Mutating a minibinder against a bacterial GCN5-related N-acetyltransferase

Target sequence: MSASDIAGLAVLYKQFWGEESSSQLMTQKFKELQNNPHYIFLSAVEGNRLVGSVQGIICEELYGECKPFLVIENLVVDRQRRRQGVGRSLIAEMEKAAIKHGCYQVLFITENHRTEAVNFYSSLGFRKDTHKGFKKQLI

Starting binder sequence: SEDLSGVTFIYPKQGNSLPTVIMNADPKQLKSVKAYLRKAFKERGEPLEPVEVTLTHKGKEETYILDLSKN

Co-folded model of the target and the binder:
């Protein structure tokens, strides 16, 4: 991912979640995070067009052998490119990056009603129905 | 005929890794892949540096280092 992707990323986020993003705030935040080794931003591009993105957050752990884990956030794929392997490739690359950082597992939280997302991650070997995720809105 | 319409993945350059690109393309088209990536990187304002490219073709993956600073 580069700063030139931010405008396209805002478009993909609106396409998927229906909410506007501040490209100005996103650009500023990306400049702060791009050199942080715990943040991994992947872009899927066709020519100069952004067609997908995913974010990974490496979480350090104070337990056992202190191996980190990676949290996946904000997987989006352009509506016209879905079911063409873009999402699968983004996750496969994020898993490779997690392994290179010594992560022992990858996790994410998705809404139960997003059946396509649930089926997609299950097809990638993410186990469903073995854990519960809890989310509390603070504002 | 078909062109190189594969998906390209670009990491931010961080730590000790080269930028990584993944494409669906026949390894026999490696010269065309390099030209495509060079053009794409220029249009995005990305530096023309060595990149690690993984080509997926017929369920097989092959990885190359392509120096985009050279033709």
């Amino acid at each position: 991912m580069s700063a030139s992707d931010i405008a396209g990323l805002a478009v993909l986020y609106k396409q998927f979640w229906g909410e506007e993003s501040s490209s100005q705030l996103m650009t500023q935040k990306f400049k702060e995070l791009q050199n942080n080794p715990h943040y991994i931003f992947l872009s899927a591009v066709e020519g100069n067009r952004l067609v997908g993105s995913v974010q990974g957050i490496i979480c350090e752990e104070l337990y056992g052998e202190c191996k980190p884990f990676l949290v996946i956030e904000n997987l989006v794929v352009d509506r016209q490119r879905r079911r063409q392997g873009v999402g699968r490739s983004l996750i496969a690359e994020m898993e490779k990056a997690a392994i290179k950082h010594g992560c022992y597992q990858v996790l994410f939280i998705t809404e139960n009603h997003r059946t396509e997302a649930v089926n997609f991650y299950s097809s990638l070997g993410f186990r469903k129905d073995t854990h519960k995720g809890f989310k509390k809105q603070l504002i | 005929s078909e062109d190189l319409s594969g998906v390209t993945f670009i990491y931010p350059k961080q730590g000790n890794s080269l930028p990584t690109v993944i494409m669906n393309a026949d390894p026999k088209q490696l010269k065309s892949v390099k030209a495509y990536l060079r053009k794409a990187f220029k249009e995005r304002g990305e530096p023309l540096e060595p990149v690690e490219v993984t080509l997926t073709h017929k369920g097989k993956e092959e990885t190359y280092i392509l120096d985009l600073s050279k033709n």

All structures and binding effects described here come from computer prediction, and none from measurement at the bench.

The first mutant is F9W, in the binder's first strand. The starting design has no reliable pose, so Phe9 has no contacts to assign. Tryptophan is predicted to weaken binding, and the starting design remains the current lead. The mutant's pose is also uncertain, leaving no structural explanation.

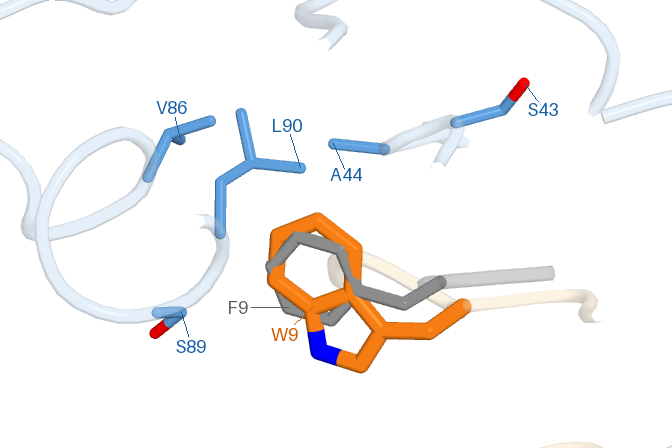
F9W near target Ser43, Ala44, Val86, Ser89 and Leu90, with the old side chain gray, the new one orange and target residues blue. These views use one predicted model apiece and draw its polar contacts as dashes; the text counts only contacts that most of the models share.

I22T changes an isoleucine in the binder's second strand, again with no assignable contacts. This mutant is predicted to bind more tightly and becomes the current lead. A defined pose appears, with Thr22 lying against target Glu93 and hydrogen bonding to it. A hydroxyl probably suits that carboxylate better than a purely hydrocarbon side chain does.

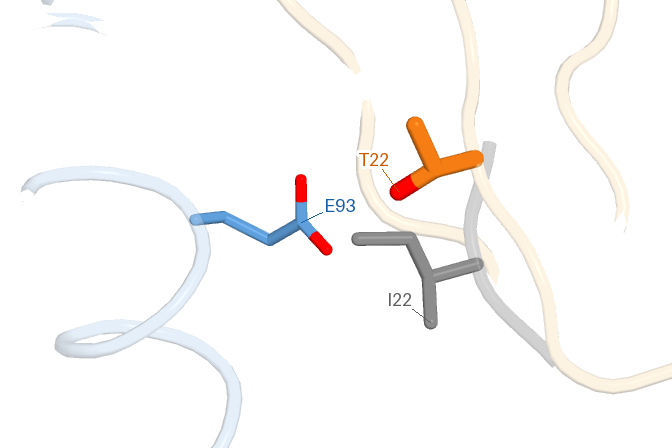
I22T with target Glu93.

A40S alters the binder's helix where Ala40 rests on target Gly47. It is predicted to strengthen binding and is kept. Ser40 hydrogen bonds to the Gly47 backbone, likely a good use of a small polar residue against an exposed loop. Binder Arg44 gains packing on target Val45 but loses its hydrogen bond to Ser2, and binder Glu43 leaves target Asn48.

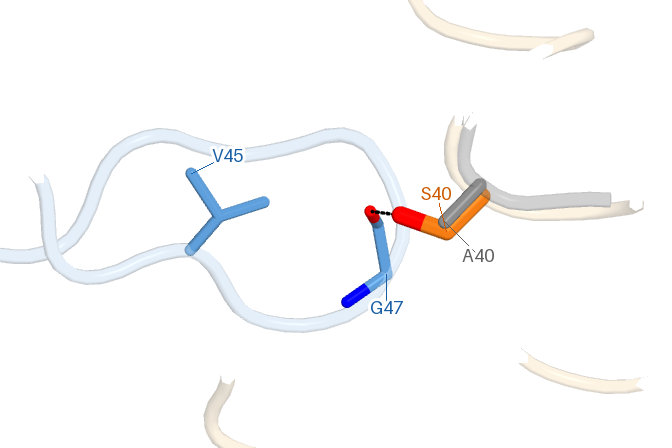
A40S with target Val45 and Gly47.

F9W returns on this lead, where Phe9 packs against target Ala44, Ser89, Leu90 and Glu93. The mutant is predicted to bind more weakly and is dropped. Trp9 lies on target Ser43 and Val45 instead, suggesting that the larger ring fits the original patch poorly. Binder Glu2 also loses its packing on target Gln84 and Gly85 and its salt bridge to Arg88.

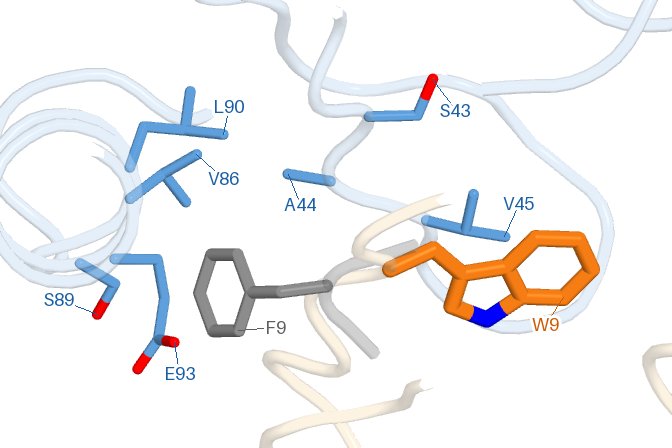
F9W with target Ser43, Ala44, Val45, Val86, Ser89, Leu90 and Glu93.

T8I changes a binder loop residue whose backbone hydrogen bonds to that of target Val45. The mutation is predicted to weaken binding and is set aside. The backbone bond survives and binder Tyr36 gains contact with target Gly47, but binder Glu2 loses the same contacts as before, which may account for the cost.

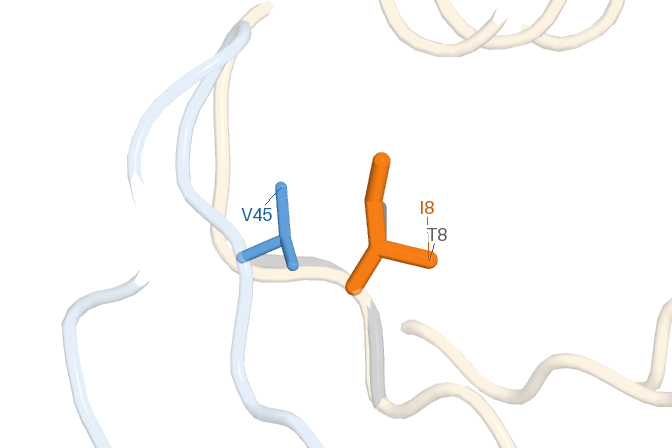
T8I with target Val45.

The next mutant pairs T8I with T56I. Thr8 makes that backbone bond, while Thr56, in the binder's third strand, has no consistent target contact. Together they are predicted to strengthen binding, and both are carried forward. Ile8 keeps the bond, Ile56 grazes target Glu93 and Lys96, and binder Pro12 gains packing on target Ile40. Binder Thr22 loses its hydrogen bond to target Glu93, and binder Tyr11 loses one to that residue's backbone. Since T8I alone scores no predicted gain, Ile56 appears to matter, by itself or with Ile8, though its faint contacts hardly explain why.

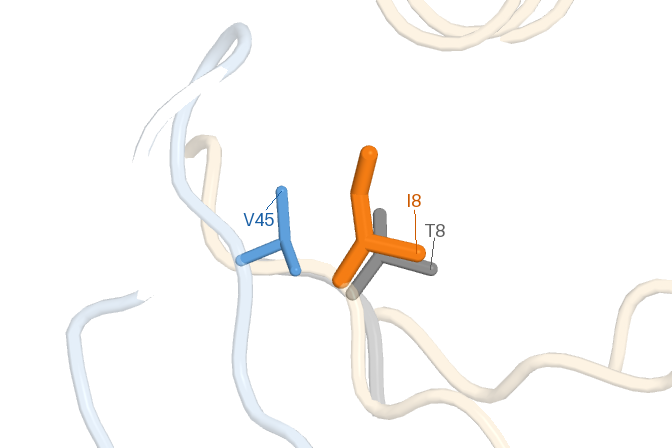
T8I in the double mutant, with target Val45.

E46Q removes the charge from binder Glu46, a loop residue that hydrogen bonds to target Ser2 and Ser4. Weaker binding is predicted, so the lead stands. Gln46 merely rests on Ser2, suggesting that a carboxylate accepts these hydrogen bonds better than an amide.

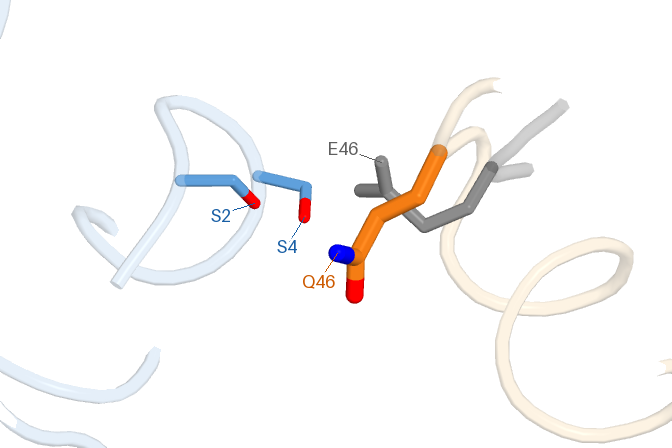
E46Q with target Ser2 and Ser4.

F9W is tried with Phe9 now packed on target Ala44, Ser89 and Leu90. It is predicted to weaken binding greatly and is discarded. Trp9 touches the same residues, but binder Glu2 loses its hold on target Gln84, Gly85 and Arg88. The extra bulk may displace the binder's N-terminal segment.

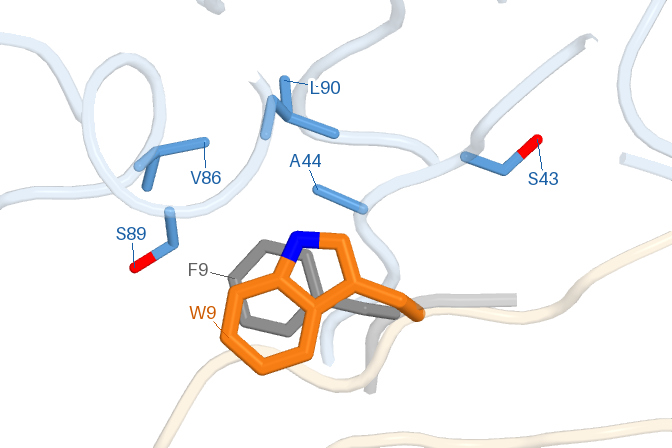
F9W with target Ser43, Ala44, Val86, Ser89 and Leu90.

E46I puts a hydrophobic side chain in place of the binder glutamate that bonds to target Ser2 and Ser4. This mutant is predicted to bind far more weakly and is not kept. No reliable pose remains. As with glutamine, losing the serine hydrogen bonds is a likely cause, and isoleucine has no polar group to offer in their place.

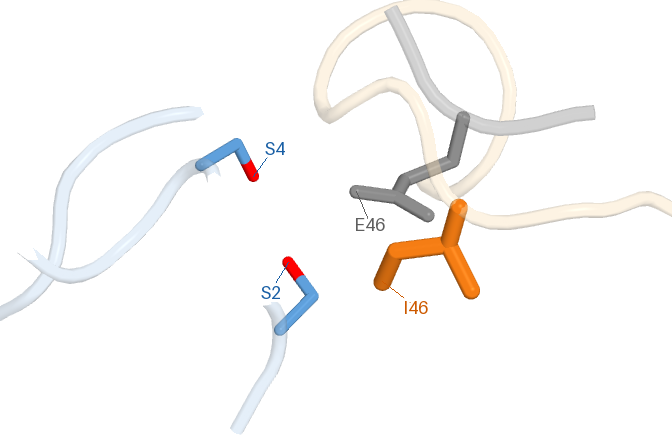
E46I with target Ser2 and Ser4.

L4F enlarges binder Leu4, a loop residue lying on target Gly85 and Val86. The prediction is for much weaker binding, and Leu4 stays. Phe4 finds no lasting contact, and binder Glu2 comes away too, although Thr22 regains its bond to target Glu93. The ring probably cannot settle where leucine does.

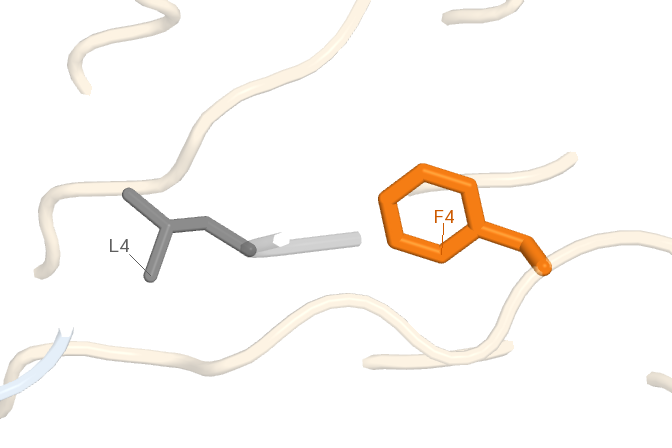
L4F, with the old binder laid onto the new pose and no target residue near enough to draw.

F9Y adds a hydroxyl to the binder ring that sits on target Ala44, Ser89 and Leu90. It is predicted to weaken binding, leaving the lead unchanged. Tyr9 keeps those neighbors and adds Val86, while binder Val7 packs on target Val51 and Thr22 bonds to target Glu93. Binder Glu2 is dislodged again, however. In this pose the site seems to tolerate little beyond phenylalanine's size.

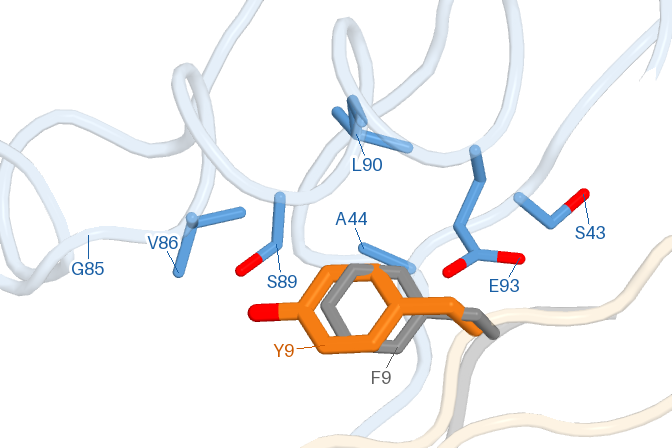
F9Y with target Ser43, Ala44, Gly85, Val86, Ser89, Leu90 and Glu93.

V7I lengthens binder Val7, a loop residue that only brushes target Ala44, Val45, Val51 and Arg81. Predicted binding is essentially unchanged, and the lead keeps valine. Ile7 packs on target Ala44 and Glu46, but the backbone of binder Asp3 loses a hydrogen bond to target Arg81, so gain and loss may cancel.

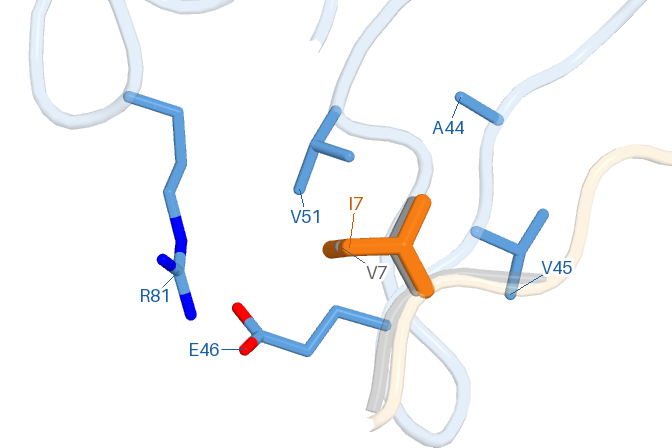
V7I with target Ala44, Val45, Glu46, Val51 and Arg81.

Y11F removes the hydroxyl from Tyr11 in the binder's first strand. This residue packs on target Leu42 and Glu93, hydrogen bonds to Glu93, and pairs its backbone with Met1. The mutant is predicted to bind much more weakly and is dropped. Phe11 packs on target Ile40, Leu42, Glu93 and Ala97, but the hydrogen bonds are gone, as are binder Glu2's contacts. The hydroxyl probably helps position the strand in a way that added packing cannot replace.

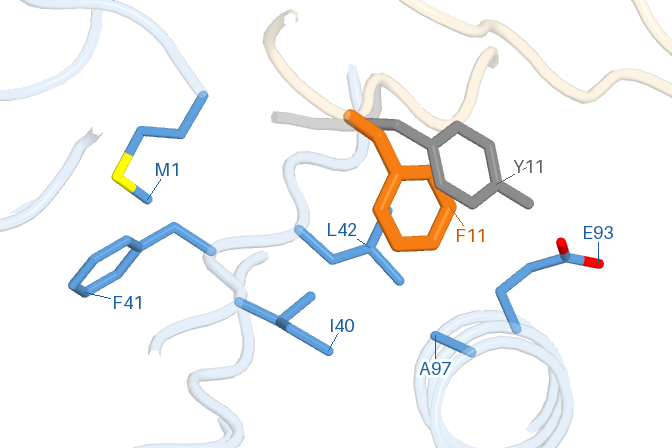
Y11F with target Met1, Ile40, Phe41, Leu42, Glu93 and Ala97.

E2N and V7Y come together. Binder Glu2 lies on target Gln84 and Gly85 and forms the salt bridge to Arg88, while Val7 skims the surface around target Ala44 and Val51. The pair is predicted to weaken binding sharply, and neither is kept. The model yields no dependable pose. Lost charge, crowding by tyrosine or both could be responsible.

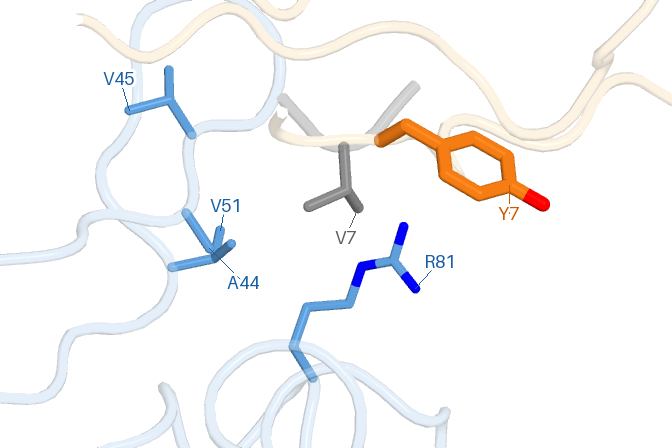
V7Y laid onto the earlier design's pose, with target Ala44, Val45, Val51 and Arg81.

The next mutant combines E2D, F9W and P12A. Binder Glu2 contacts target Gln84, Gly85 and Arg88, Phe9 contacts Ala44, Ser89 and Leu90, and Pro12 contacts Ile40. It is predicted to bind more tightly and becomes the current lead. The pose shifts: Trp9 now packs on target Val45 and pairs with its backbone, while binder Ile8 packs on target Ala44, Glu46 and Val51. Ala12 lightly touches target Met1, Phe41 and Leu42. Asp2 has no stable contact, and binder Asp3 and Leu4 release target Arg81, Gly85 and Val86. The strand appears to have slid by one residue, but this mutant cannot tell which mutation is responsible.

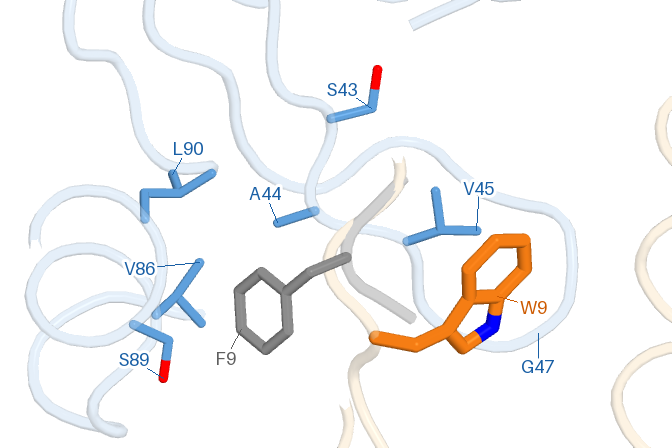
F9W in the triple mutant, with target Ser43, Ala44, Val45, Gly47, Val86, Ser89 and Leu90.

W9F restores phenylalanine where binder Trp9 packs and pairs with target Val45. The reversal is predicted to strengthen binding and is retained. Phe9 makes the same contacts, so they do not explain the gain. The result does suggest that the triple mutant's advantage comes from E2D, P12A or both.

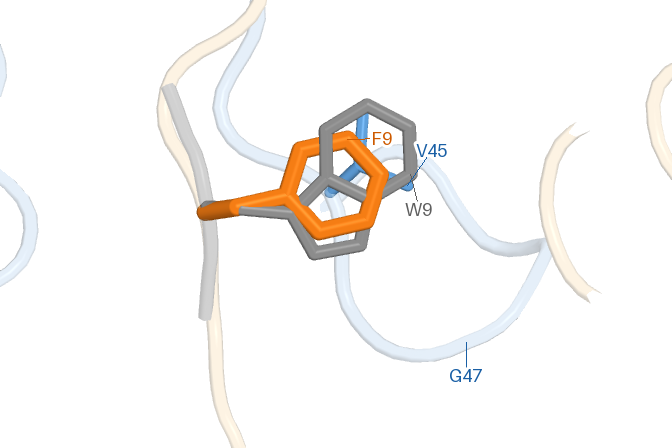
W9F with target Val45 and Gly47.

F9I replaces that binder ring on target Val45 with a branched aliphatic side chain. This mutant is predicted to bind more weakly, so Phe9 stays. Ile9 preserves the packing and backbone bond, but binder Ile8 leaves target Val51 and binder Tyr36 leaves target Gly47. A phenyl ring may be the right size and shape to support these neighbors.

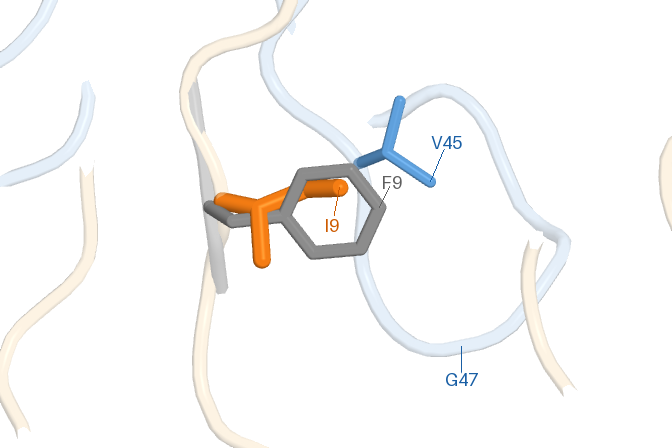
F9I with target Val45 and Gly47.

A12P returns proline to the binder position where Ala12 grazes target Met1, Phe41 and Leu42. It is predicted to weaken binding severely and is discarded. Pro12 makes the same light contacts, but binder Ile10 loses packing on target Leu42, and Tyr11 on target Met1 and Ser43. Proline's constrained backbone likely distorts the strand in its shifted position, which supports a role for P12A in the earlier gain.

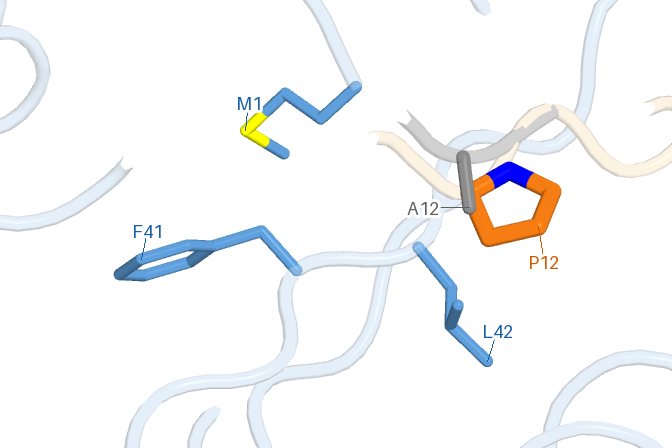
A12P with target Met1, Phe41 and Leu42.

The best design overall is the W9F mutant, which differs from the start by E2D, T8I, P12A, I22T, A40S and T56I. It has a confidently modelled interface and is predicted to bind far more tightly than the starting design.

Final binder sequence: SDDLSGVIFIYAKQGNSLPTVTMNADPKQLKSVKAYLRKSFKERGEPLEPVEVTLIHKGKEETYILDLSKN

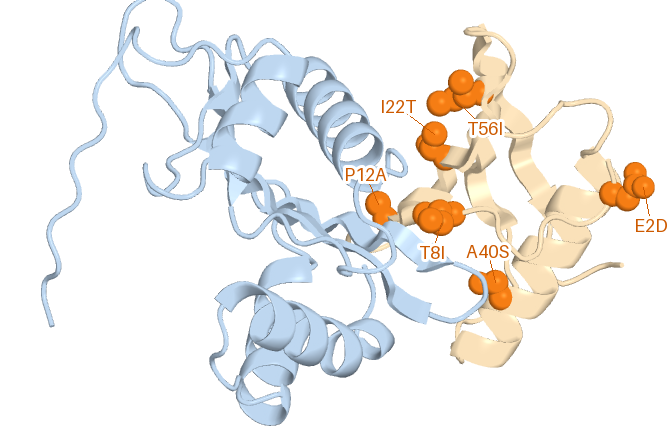
The final complex, with the target pale blue, the binder pale orange and side chains that differ from the start as orange spheres.

For this target, the predictions favor a binder strand that pairs with the exposed backbone, through Phe9 to target Val45 and Tyr11 to target Met1 and Ser43. Hydrophobic side chains carry the packing: binder Ile8 on target Ala44, Glu46 and Val51, Phe9 on Val45, and Ile10 on the Leu42, Ala44, Ser89, Leu90 and Glu93 patch that Phe9 largely covered before the shift.

Around this core, the predictions favor small hydroxyl residues at binder positions 22 and 40, for target Glu93 and the Gly47 backbone, and a carboxylate at 46 for target Ser2 and Ser4. The final model also has salt bridges from binder Arg44 to target Asp5 and binder Glu61 to target Lys96, and hydrogen bonds from binder Gln14, Gly15 and Tyr36 to the target backbone, none tested by mutation.

The predictions argue against neutral replacements for binder Glu46, against tryptophan or isoleucine at 9, and against proline at 12 once the strand has shifted. In the earlier pose they also disfavor tyrosine at 9, phenylalanine at 4 and removal of the Tyr11 hydroxyl.